Engineer: The target is ribosomal silencing factor RsfS from Candidatus Tectomicrobia.

Target sequence: MLSIEEKTRICALAADSRKANGILVLDVGPLSSIADRFLICSGSSDRQVRAIADAIREELSKQGEKPLAVEGYDQGTWILIDCADLILHVFDDETREFYNLEHLWHQAAKIDVAGLSPAPVAGG

Starting nanobody, numbered sequentially rather than by an antibody scheme: EVQLVESGGGLVQAGESLRLSCAASGSISRIIVMGWYRQPPGKQREGVAAISDYGGTQYAESVKGRFAISKANAKNTVYLQMNSLRPEDTAVYYCKVVSLQGEYWGQGTQVTVSS

Predicted structure:
């Protein structure tokens, strides 16, 4: 069984491998009993959204992990992948903008994922 | 099998208020987000308001300050208080619930705002 740290890293890198936009991890455990973490990302099309979800599931499977459920896959606008303590949210860009889970969960701390390039755009 | 039941729509004059409600007919566990969409005549469906399971809220810019979303956790019920209604708020309003079991939509309720 993977630790939440290992799951988070695997899923984030898998999403990044399919060019997911804005990979963000929220520590929701202090606020909710649903899960400990949300991983949020988006794709520019339903095809990319499904491809991101596929990559996540494939990489978890290589580690012997199987999600409890996958919802919304066919529509490709908001795919939920239930990995128990970690919930993956793969949106299309428009749906992500509306729900703005980052704002809905604004009290949740952001978790940095090693090996991603989240670098802020600095002046210059 | 869970159904979302909407109520509170109708015809009102500009400047008046309406309160929409949406309740699940059965149990939905592990709800992440509840919210409202609307479809104005001849336009695409658009998001209006959303509320998370812990109470965080989000609003479309066009309704900020006029609409308020709230919930009653014990009943899995979400409300939309619509104040200072304008003719452009005329639409079919849809309730949506997103849970780890899946997403659910209401059948829609008509809101018509006349001048």
């Amino acid at each position: 069984m993977l630790s939440i740290e290992e799951k988070t890293r695997i899923c984030a890198l898998a999403a990044d491998s399919r060019k997911a936009n804005g990979i963000l991890v929220l520590d929701v455990g202090p606020l909710s009993s649903i899960a400990d973490r949300f991983l949020i990302c988006s794709g520019s099309s339903d095809r990319q959204v499904r491809a991101i979800a596929d990559a996540i599931r494939e990489e978890l499977s290589k580690q012997g992990e199987k999600p409890l459920a996958v919802e919304g896959y066919d529509q490709g606008t908001w795919i939920l992948i239930d990995c128990a303590d970690l919930i993956l949210h793969v949106f299309d860009d428009e749906t992500r903008e509306f729900y703005n889970l980052e704002h809905l969960w604004h009290q949740a701390a952001k978790i940095d994922v090693a090996g991603l390039s989240p670098a802020p755009v600095a002046g210059g | 099998e869970v159904q979302l039941v909407e109520s509170g729509g109708g015809l009102v004059q500009a400047g008046e208020s309406l309160r929409l409600s949406c309740a699940a007919s059965g149990s939905i566990s592990r709800i992440i987000v509840m919210g409202w969409y609307r479809q104005p005549p001849g336009k695409q469906r658009e998001g209006v308001a959303a509320i998370s399971d812990y109470g965080g809220t989000q609003y479309a810019e066009s309704v900020k300050g006029r609409f308020a979303i709230s919930k009653a956790n014990a009943k899995n019920t979400v409300y939309l208080q619509m104040n200072s209604l304008r003719p452009e708020d005329t639409a079919v309003y849809y309730c949506k619930v997103v849970s780890l079991q899946g997403e659910y939509w209401g059948q829609g309720t008509q809101v018509t705002v006349s001048s």

Analyst: All structures and binding outcomes here are computational estimates, and none has been measured.

Engineer: The first step is I51Y+Y54F, in the binder's CDR2. I51 only grazes target L104, while Y54 packs against L31, L104 and W105 and hydrogen-bonds to the L104 backbone. What happens?

Analyst: Predicted affinity is much lower, and no reliable binding pose emerges. Phenylalanine lacks the hydroxyl of tyrosine, and the large ring at 51 may distort the loop, but either mutation could be responsible. The starting design remains the template, the best so far, on which each step builds.

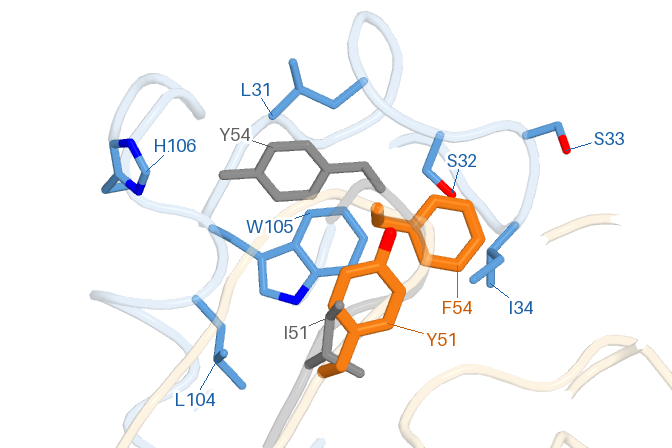
I51Y+Y54F laid onto the template's pose near target L31, L104 and W105, with old side chains gray, new ones orange and target residues blue. Throughout, dashed lines are the polar contacts of just the one model drawn; the description keeps to bonds found in a majority of the models.

Engineer: Next is L100I+E103I in CDR3. Binder L100 rests on target I87, and E103 brushes target Q75.

Analyst: Predicted affinity decreases. I100 only skims I87 and its surroundings, and I103 skims W78. Binder I32 picks up target I34, but binder R30 loses its salt bridge to D82. Branching close to the backbone may seat isoleucine less well than leucine.

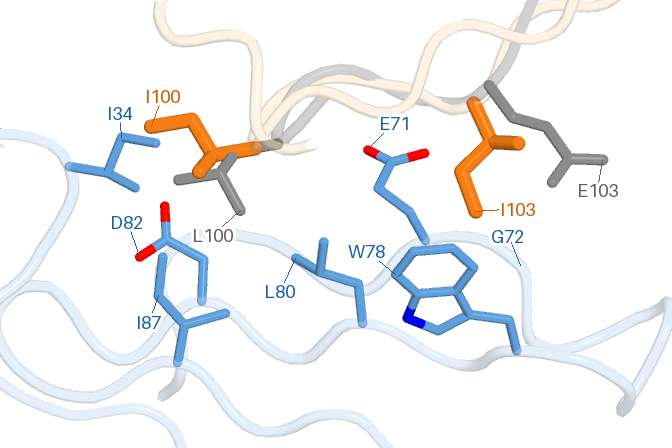
L100I+E103I with target I34, W78, D82 and I87.

Engineer: What about V33T+Y54F? Besides removing the Y54 hydroxyl, it changes V33 in CDR1, which packs against target W78, Y99 and L104.

Analyst: The calculation disfavors it. T33 keeps just a light touch on L104, and F54 lies against L31, S32 and W105 without the hydrogen bond. Threonine is about the size of valine but polar, which probably suits that hydrophobic patch poorly.

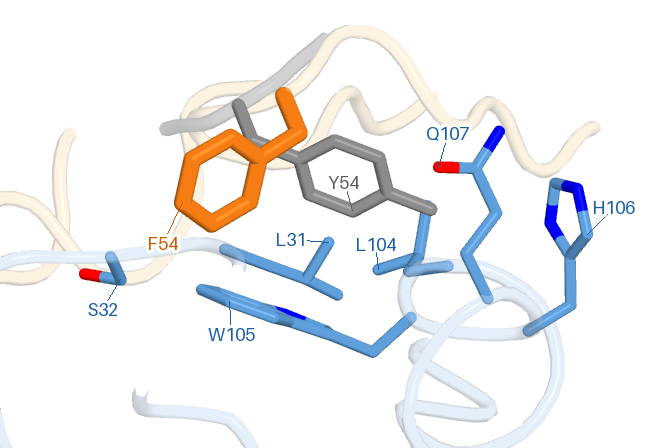
Y54F with target L31, S32, L104 and W105.

Engineer: I31F+Y54R enlarges a CDR1 residue that grazes target I34 and replaces the ring lying on target L31, L104 and W105.

Analyst: Predicted affinity decreases sharply, with no dependable pose. A flexible, charged arginine may be a poor substitute for a ring on those nonpolar residues, though F31 could contribute too.

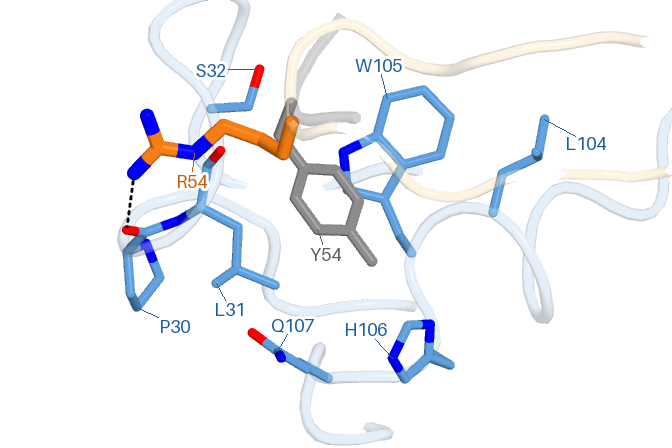
Y54R with target L31, L104 and W105.

Engineer: And if Y54R comes with a different partner, as A50Y+Y54R? Binder A50, in CDR2, makes only marginal contact with target L104.

Analyst: This is strongly disfavored by the calculation, and the binder again has no convincing placement. The shared arginine is a suspect, but both pairs also add a bulky ring that could cause crowding.

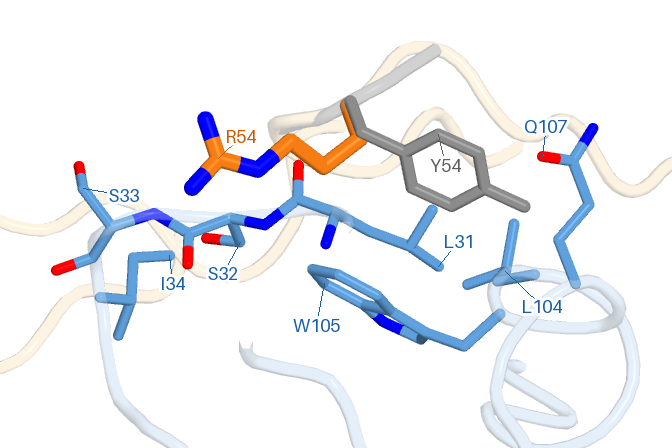
Y54R laid onto the template's pose near target L31, L104 and W105.

Engineer: Now D53Y+L100N. In CDR2, D53 hydrogen-bonds to target S32 and packs against I34 and W105. Binder L100 is the residue on target I87.

Analyst: Predicted affinity is far lower, and the pose is uncertain. Plausibly, tyrosine is too large to reproduce the short aspartate's hydrogen bond, while asparagine offers a polar group to a hydrophobic partner.

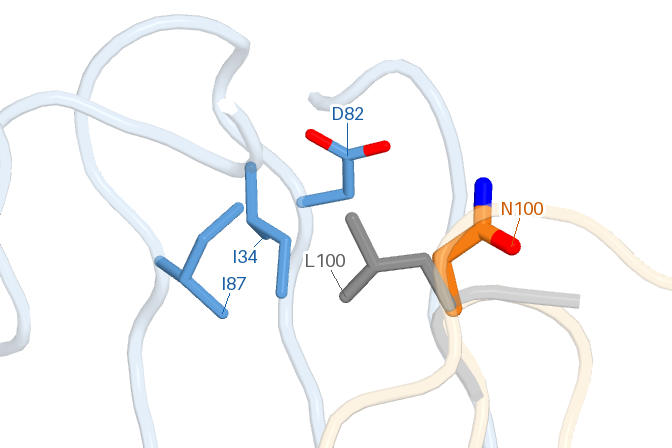
L100N laid onto the template's pose near target I34, D82 and I87.

Engineer: Y54H+G102N puts a smaller ring against target L31, L104 and W105, and adds a side chain to a CDR3 glycine that brushes target E71.

Analyst: Predicted affinity is lower. H54 holds on to W105 alone, and N102 still only brushes E71. The smaller, more polar ring seems unable to span the surface that tyrosine covers.

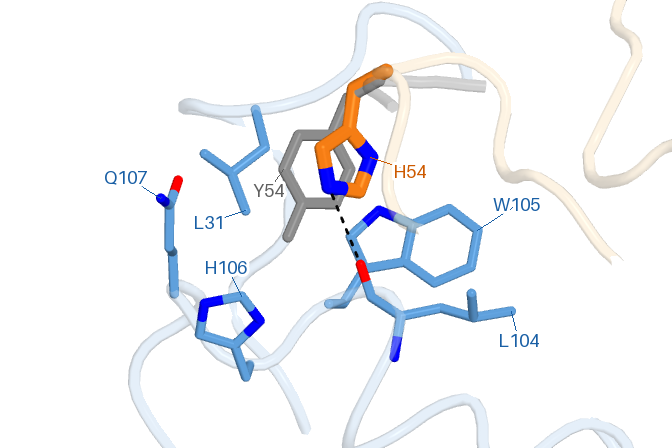
Y54H with target L31, L104 and W105.

Engineer: How does D53L+G56A fare? Both are in CDR2, where D53 bonds to target S32 and G56 lightly touches target L104.

Analyst: The calculation strongly disfavors it and finds no trustworthy pose. Leucine cannot make the side-chain hydrogen bond, and alanine may restrict a turn that relies on glycine. Their effects cannot be separated.

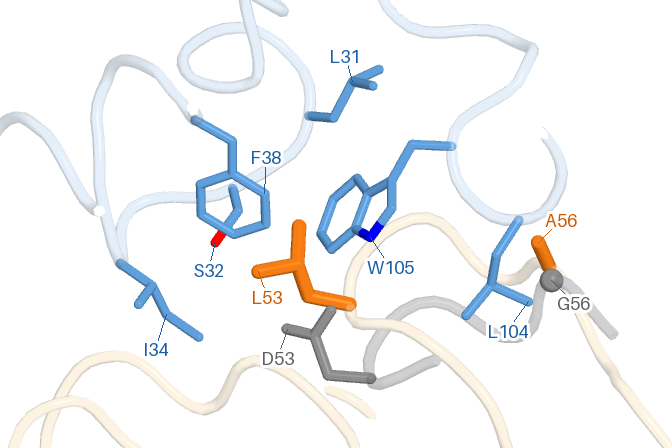
D53L+G56A with target S32, I34, L104 and W105.

Engineer: Then comes V33W+Q58A. Binder V33 sits on target W78, Y99 and L104, and Q58, in CDR2, on target H103 and L104.

Analyst: Predicted affinity decreases. W33 keeps the valine's partners and also reaches L101, while A58 keeps L104 but loses H103. The added bulk may fit awkwardly, or the shortened side chain at 58 may outweigh any gain.

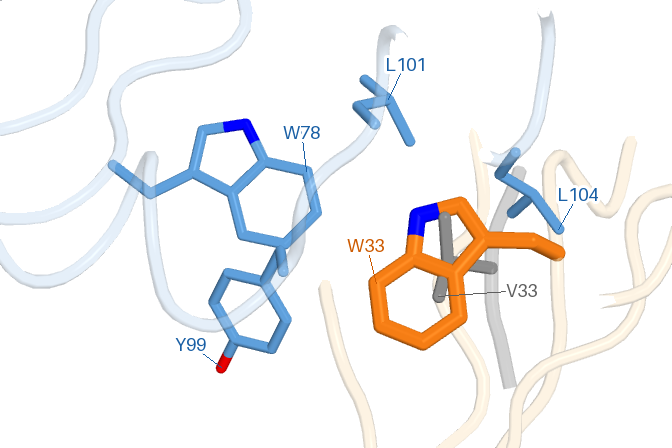
V33W with target W78, Y99, L101 and L104.

Engineer: What of R30L+L100Q? R30, in CDR1, hydrogen-bonds to the backbone of target I34 and forms a salt bridge with D82. L100 packs against target I87.

Analyst: Predicted affinity is much lower, without a credible pose. The pair removes a positive charge beside an acid and puts an amide beside a hydrophobic residue, so both are plausible mismatches.

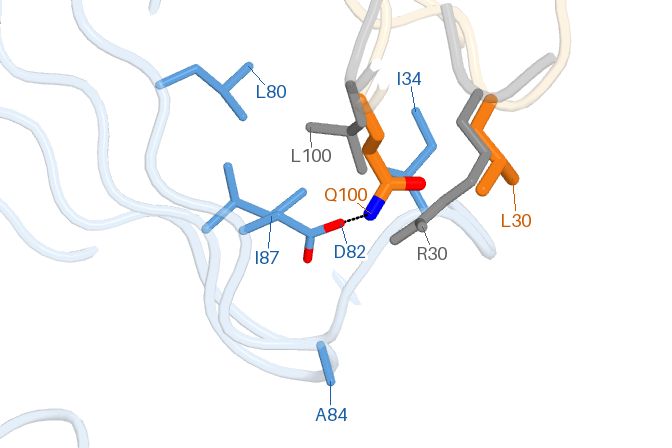
R30L+L100Q with target I34, D82 and I87.

Engineer: S52T+G102I changes a CDR2 serine lying against target W105 and the glycine near target E71.

Analyst: Predicted affinity decreases steeply, and no pose can be trusted. Both new residues branch next to the backbone and might strain their loops, but there are no contacts to test that idea against.

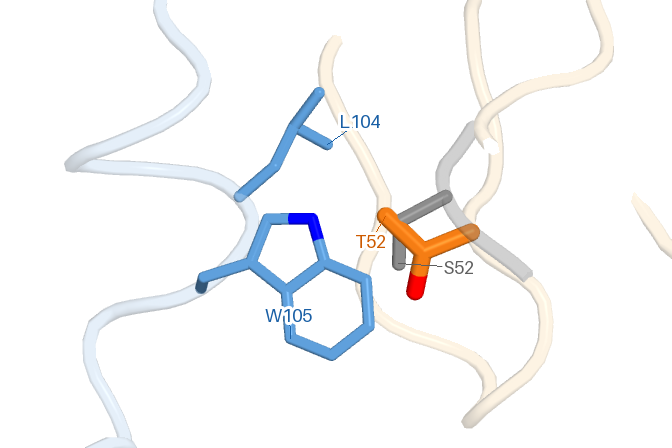
S52T with target L104 and W105.

Engineer: Y54F+L100F places phenylalanine at both the binder's contact with target L31, L104 and W105 and its contact with target I87.

Analyst: It is heavily disfavored by the calculation, with no settled pose. F54 still allows a pose when paired with T33, so the ring at 100 may be too bulky, alone or in this combination.

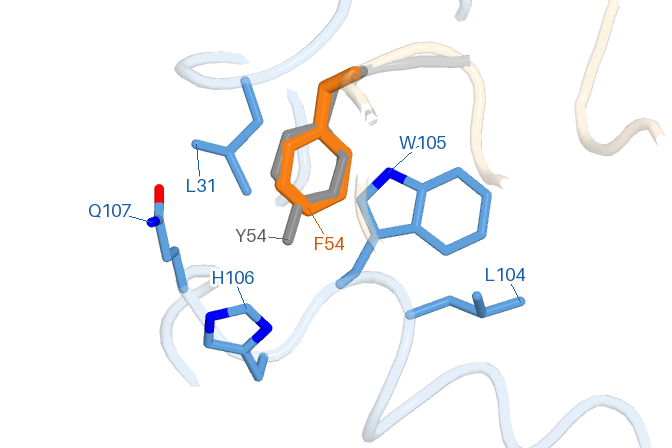
Y54F with target L31, L104 and W105.

Engineer: Next, S52N+Q101R. Binder S52 packs against target W105, and Q101, in CDR3, just reaches target E71.

Analyst: Predicted affinity increases, and this becomes the template. N52 stays on W105 and adds a hydrogen bond to the L104 backbone. R101 packs against A69 and forms a salt bridge with D82, although binder I32 loses target F38. A long, positive side chain likely suits this acidic area, but either new interaction could account for the gain.

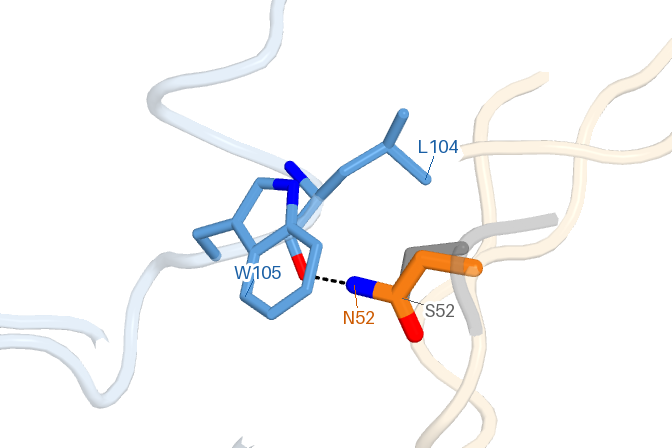
S52N with target L104 and W105.

Engineer: From that template, N52S+R101D restores the serine at target L104 and W105, and reverses the charge that pairs with target D82.

Analyst: Predicted affinity is lower. S52 also bonds to the L104 backbone, so that bond does not require asparagine. D101 loses A69 and the salt bridge and merely grazes E71, consistent with an acid being unwelcome among acids. Binder I32 regains F38, but binder R30 and Y54 lose their bonds to the target backbone.

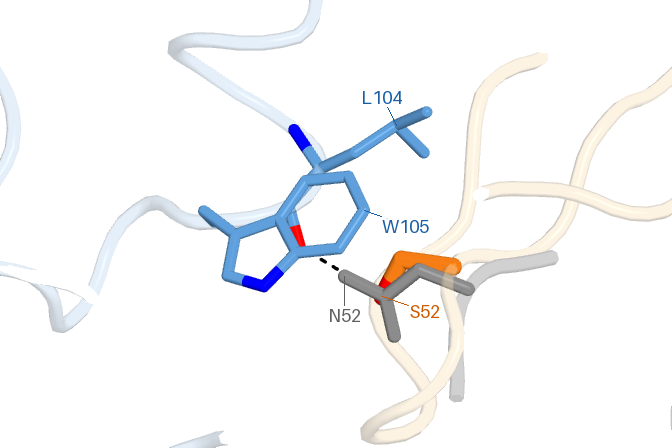
N52S with target L104 and W105.

Engineer: I32V+G102S trims a CDR1 residue packed against target L80 and H89, and puts serine at the glycine beside target E71.

Analyst: Predicted affinity is essentially unchanged, so the template stays. V32 packs against target W105 instead, and S102 has no lasting contact. Position 32 appears able to trade one hydrophobic partner for another.

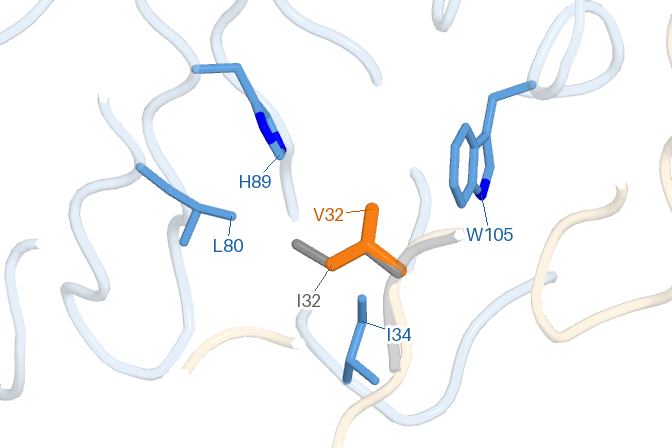
I32V with target I34, L80, H89 and W105.

Engineer: What about V98L+R101G in CDR3? V98 lies on target W78, and R101 engages target A69 and D82.

Analyst: The calculation disfavors it. L98 still lies on W78, but G101 only brushes E71. Target L80 shifts from binder I32 to L100, and N52 gains packing on target L104. Losing the arginine's packing and salt bridge is the likelier cost, though the leucine may matter too.

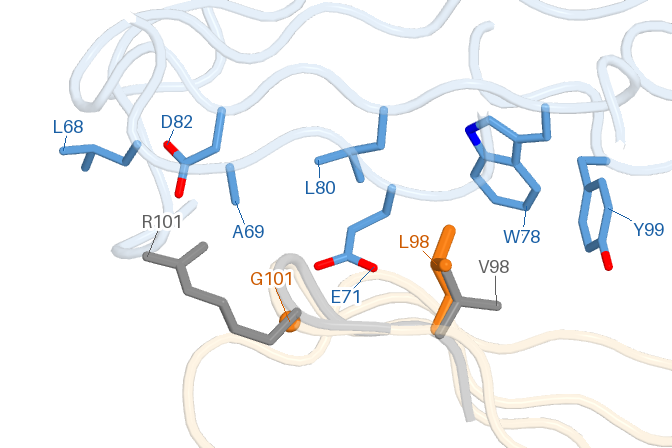
V98L+R101G with target A69, E71, W78 and D82.

Engineer: I51H+G102H introduces histidine at binder I51, which has no persistent target contact in this template, and at G102, which skims target E71.

Analyst: Predicted affinity is far lower. The histidines barely reach the target, H51 at L104 and H102 at E71. Binder Y54 loses W105 and its L104 backbone bond, bonding to Q107 instead, and R101 leaves A69, while L100 gains L80. The harm looks indirect, perhaps through reshaped loops displacing their neighbors.

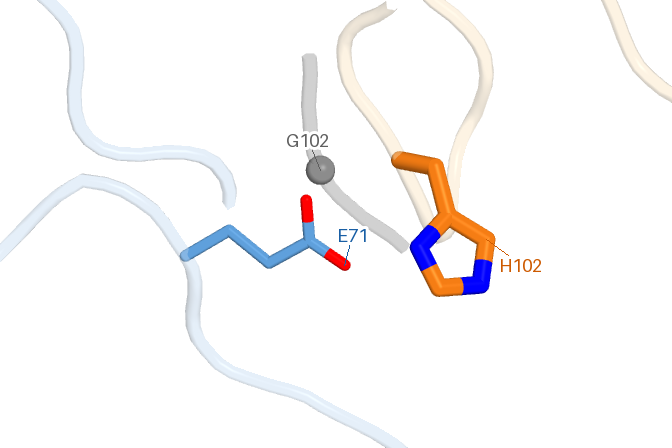
G102H with target E71.

Engineer: Now K96Y+E103D, both in CDR3. K96 hydrogen-bonds to target Y99, and E103 has no consistent target contact.

Analyst: Predicted affinity is much higher, making this the new template. Y96 packs against Y99, while D103 stays clear of the target. Elsewhere, binder I32 trades L80 for F38, N52 packs against L104, and Q58 hydrogen-bonds to H103, although Y54 loses its bond to the L104 backbone. An aromatic neighbor may suit Y99 better than a charged lysine does, but an indirect contribution from D103 cannot be excluded.

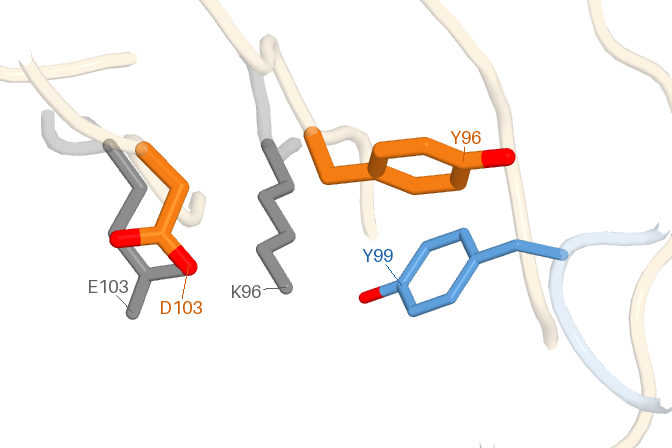
K96Y+E103D with target Y99.

Engineer: And Y54L+R101K? Binder Y54 now packs against target L31 and W105, and R101 still engages target A69 and D82.

Analyst: Predicted affinity decreases greatly. L54 keeps only L31, and K101 just grazes E71, with no salt bridge. Binder I32 loses F38, Q58 loses its H103 bond, and the binder's own W105 loses target Y99. Keeping hydrophobicity and charge is apparently not enough; the flat ring or arginine's longer reach may be needed.

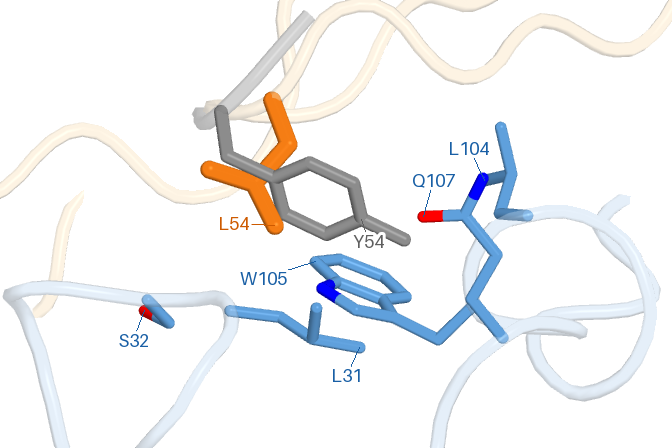
Y54L with target L31, L104 and W105.

Engineer: Which design is best overall?

Analyst: The one carrying S52N+K96Y+Q101R+E103D. Its predicted affinity is much higher than the starting design's, and its interface is modelled with confidence.

Final sequence: EVQLVESGGGLVQAGESLRLSCAASGSISRIIVMGWYRQPPGKQREGVAAINDYGGTQYAESVKGRFAISKANAKNTVYLQMNSLRPEDTAVYYCYVVSLRGDYWGQGTQVTVSS

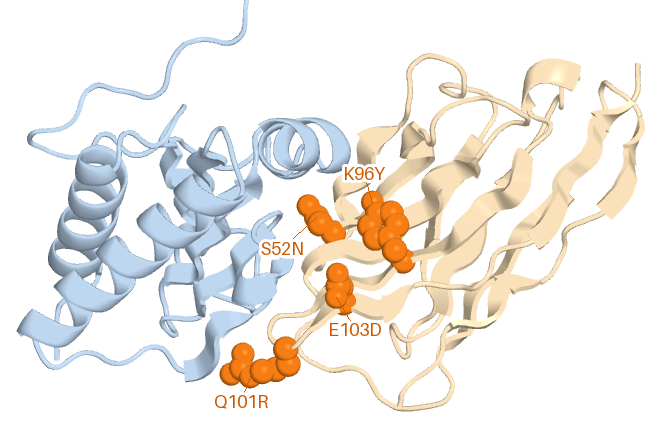
The final complex, with the target pale blue, the binder pale orange and side chains that differ from the start as orange spheres.

Engineer: So what does this target want from a binder?

Analyst: The predictions favor hydrophobic and aromatic cover for the target's helical residues F98, Y99, L104 and W105. Binder Y96 and framework W105 meet Y99, framework Y37 and R45 meet F98, and Y54 spans target L31 and W105. Medium-sized aliphatic side chains fill in: binder I32 on F38 and W105, V33 on L104, V98 on W78, and L100 on I34, L80 and I87.

They also favor well-placed polar groups, with binder R101 at target D82, R30 at the I34 backbone, D53 at S32, N52 at the L104 backbone and Q58 at H103 and the Y99 backbone.

Mutations always come in pairs here, so individual blame is tentative. Still, the predictions argue against replacing binder Y54, D53, L100 or R101, even with similar residues where those are tried, against threonine or tryptophan at 33, and against bulky side chains at 31, 50, 51 or 102, which have little direct contact with the target.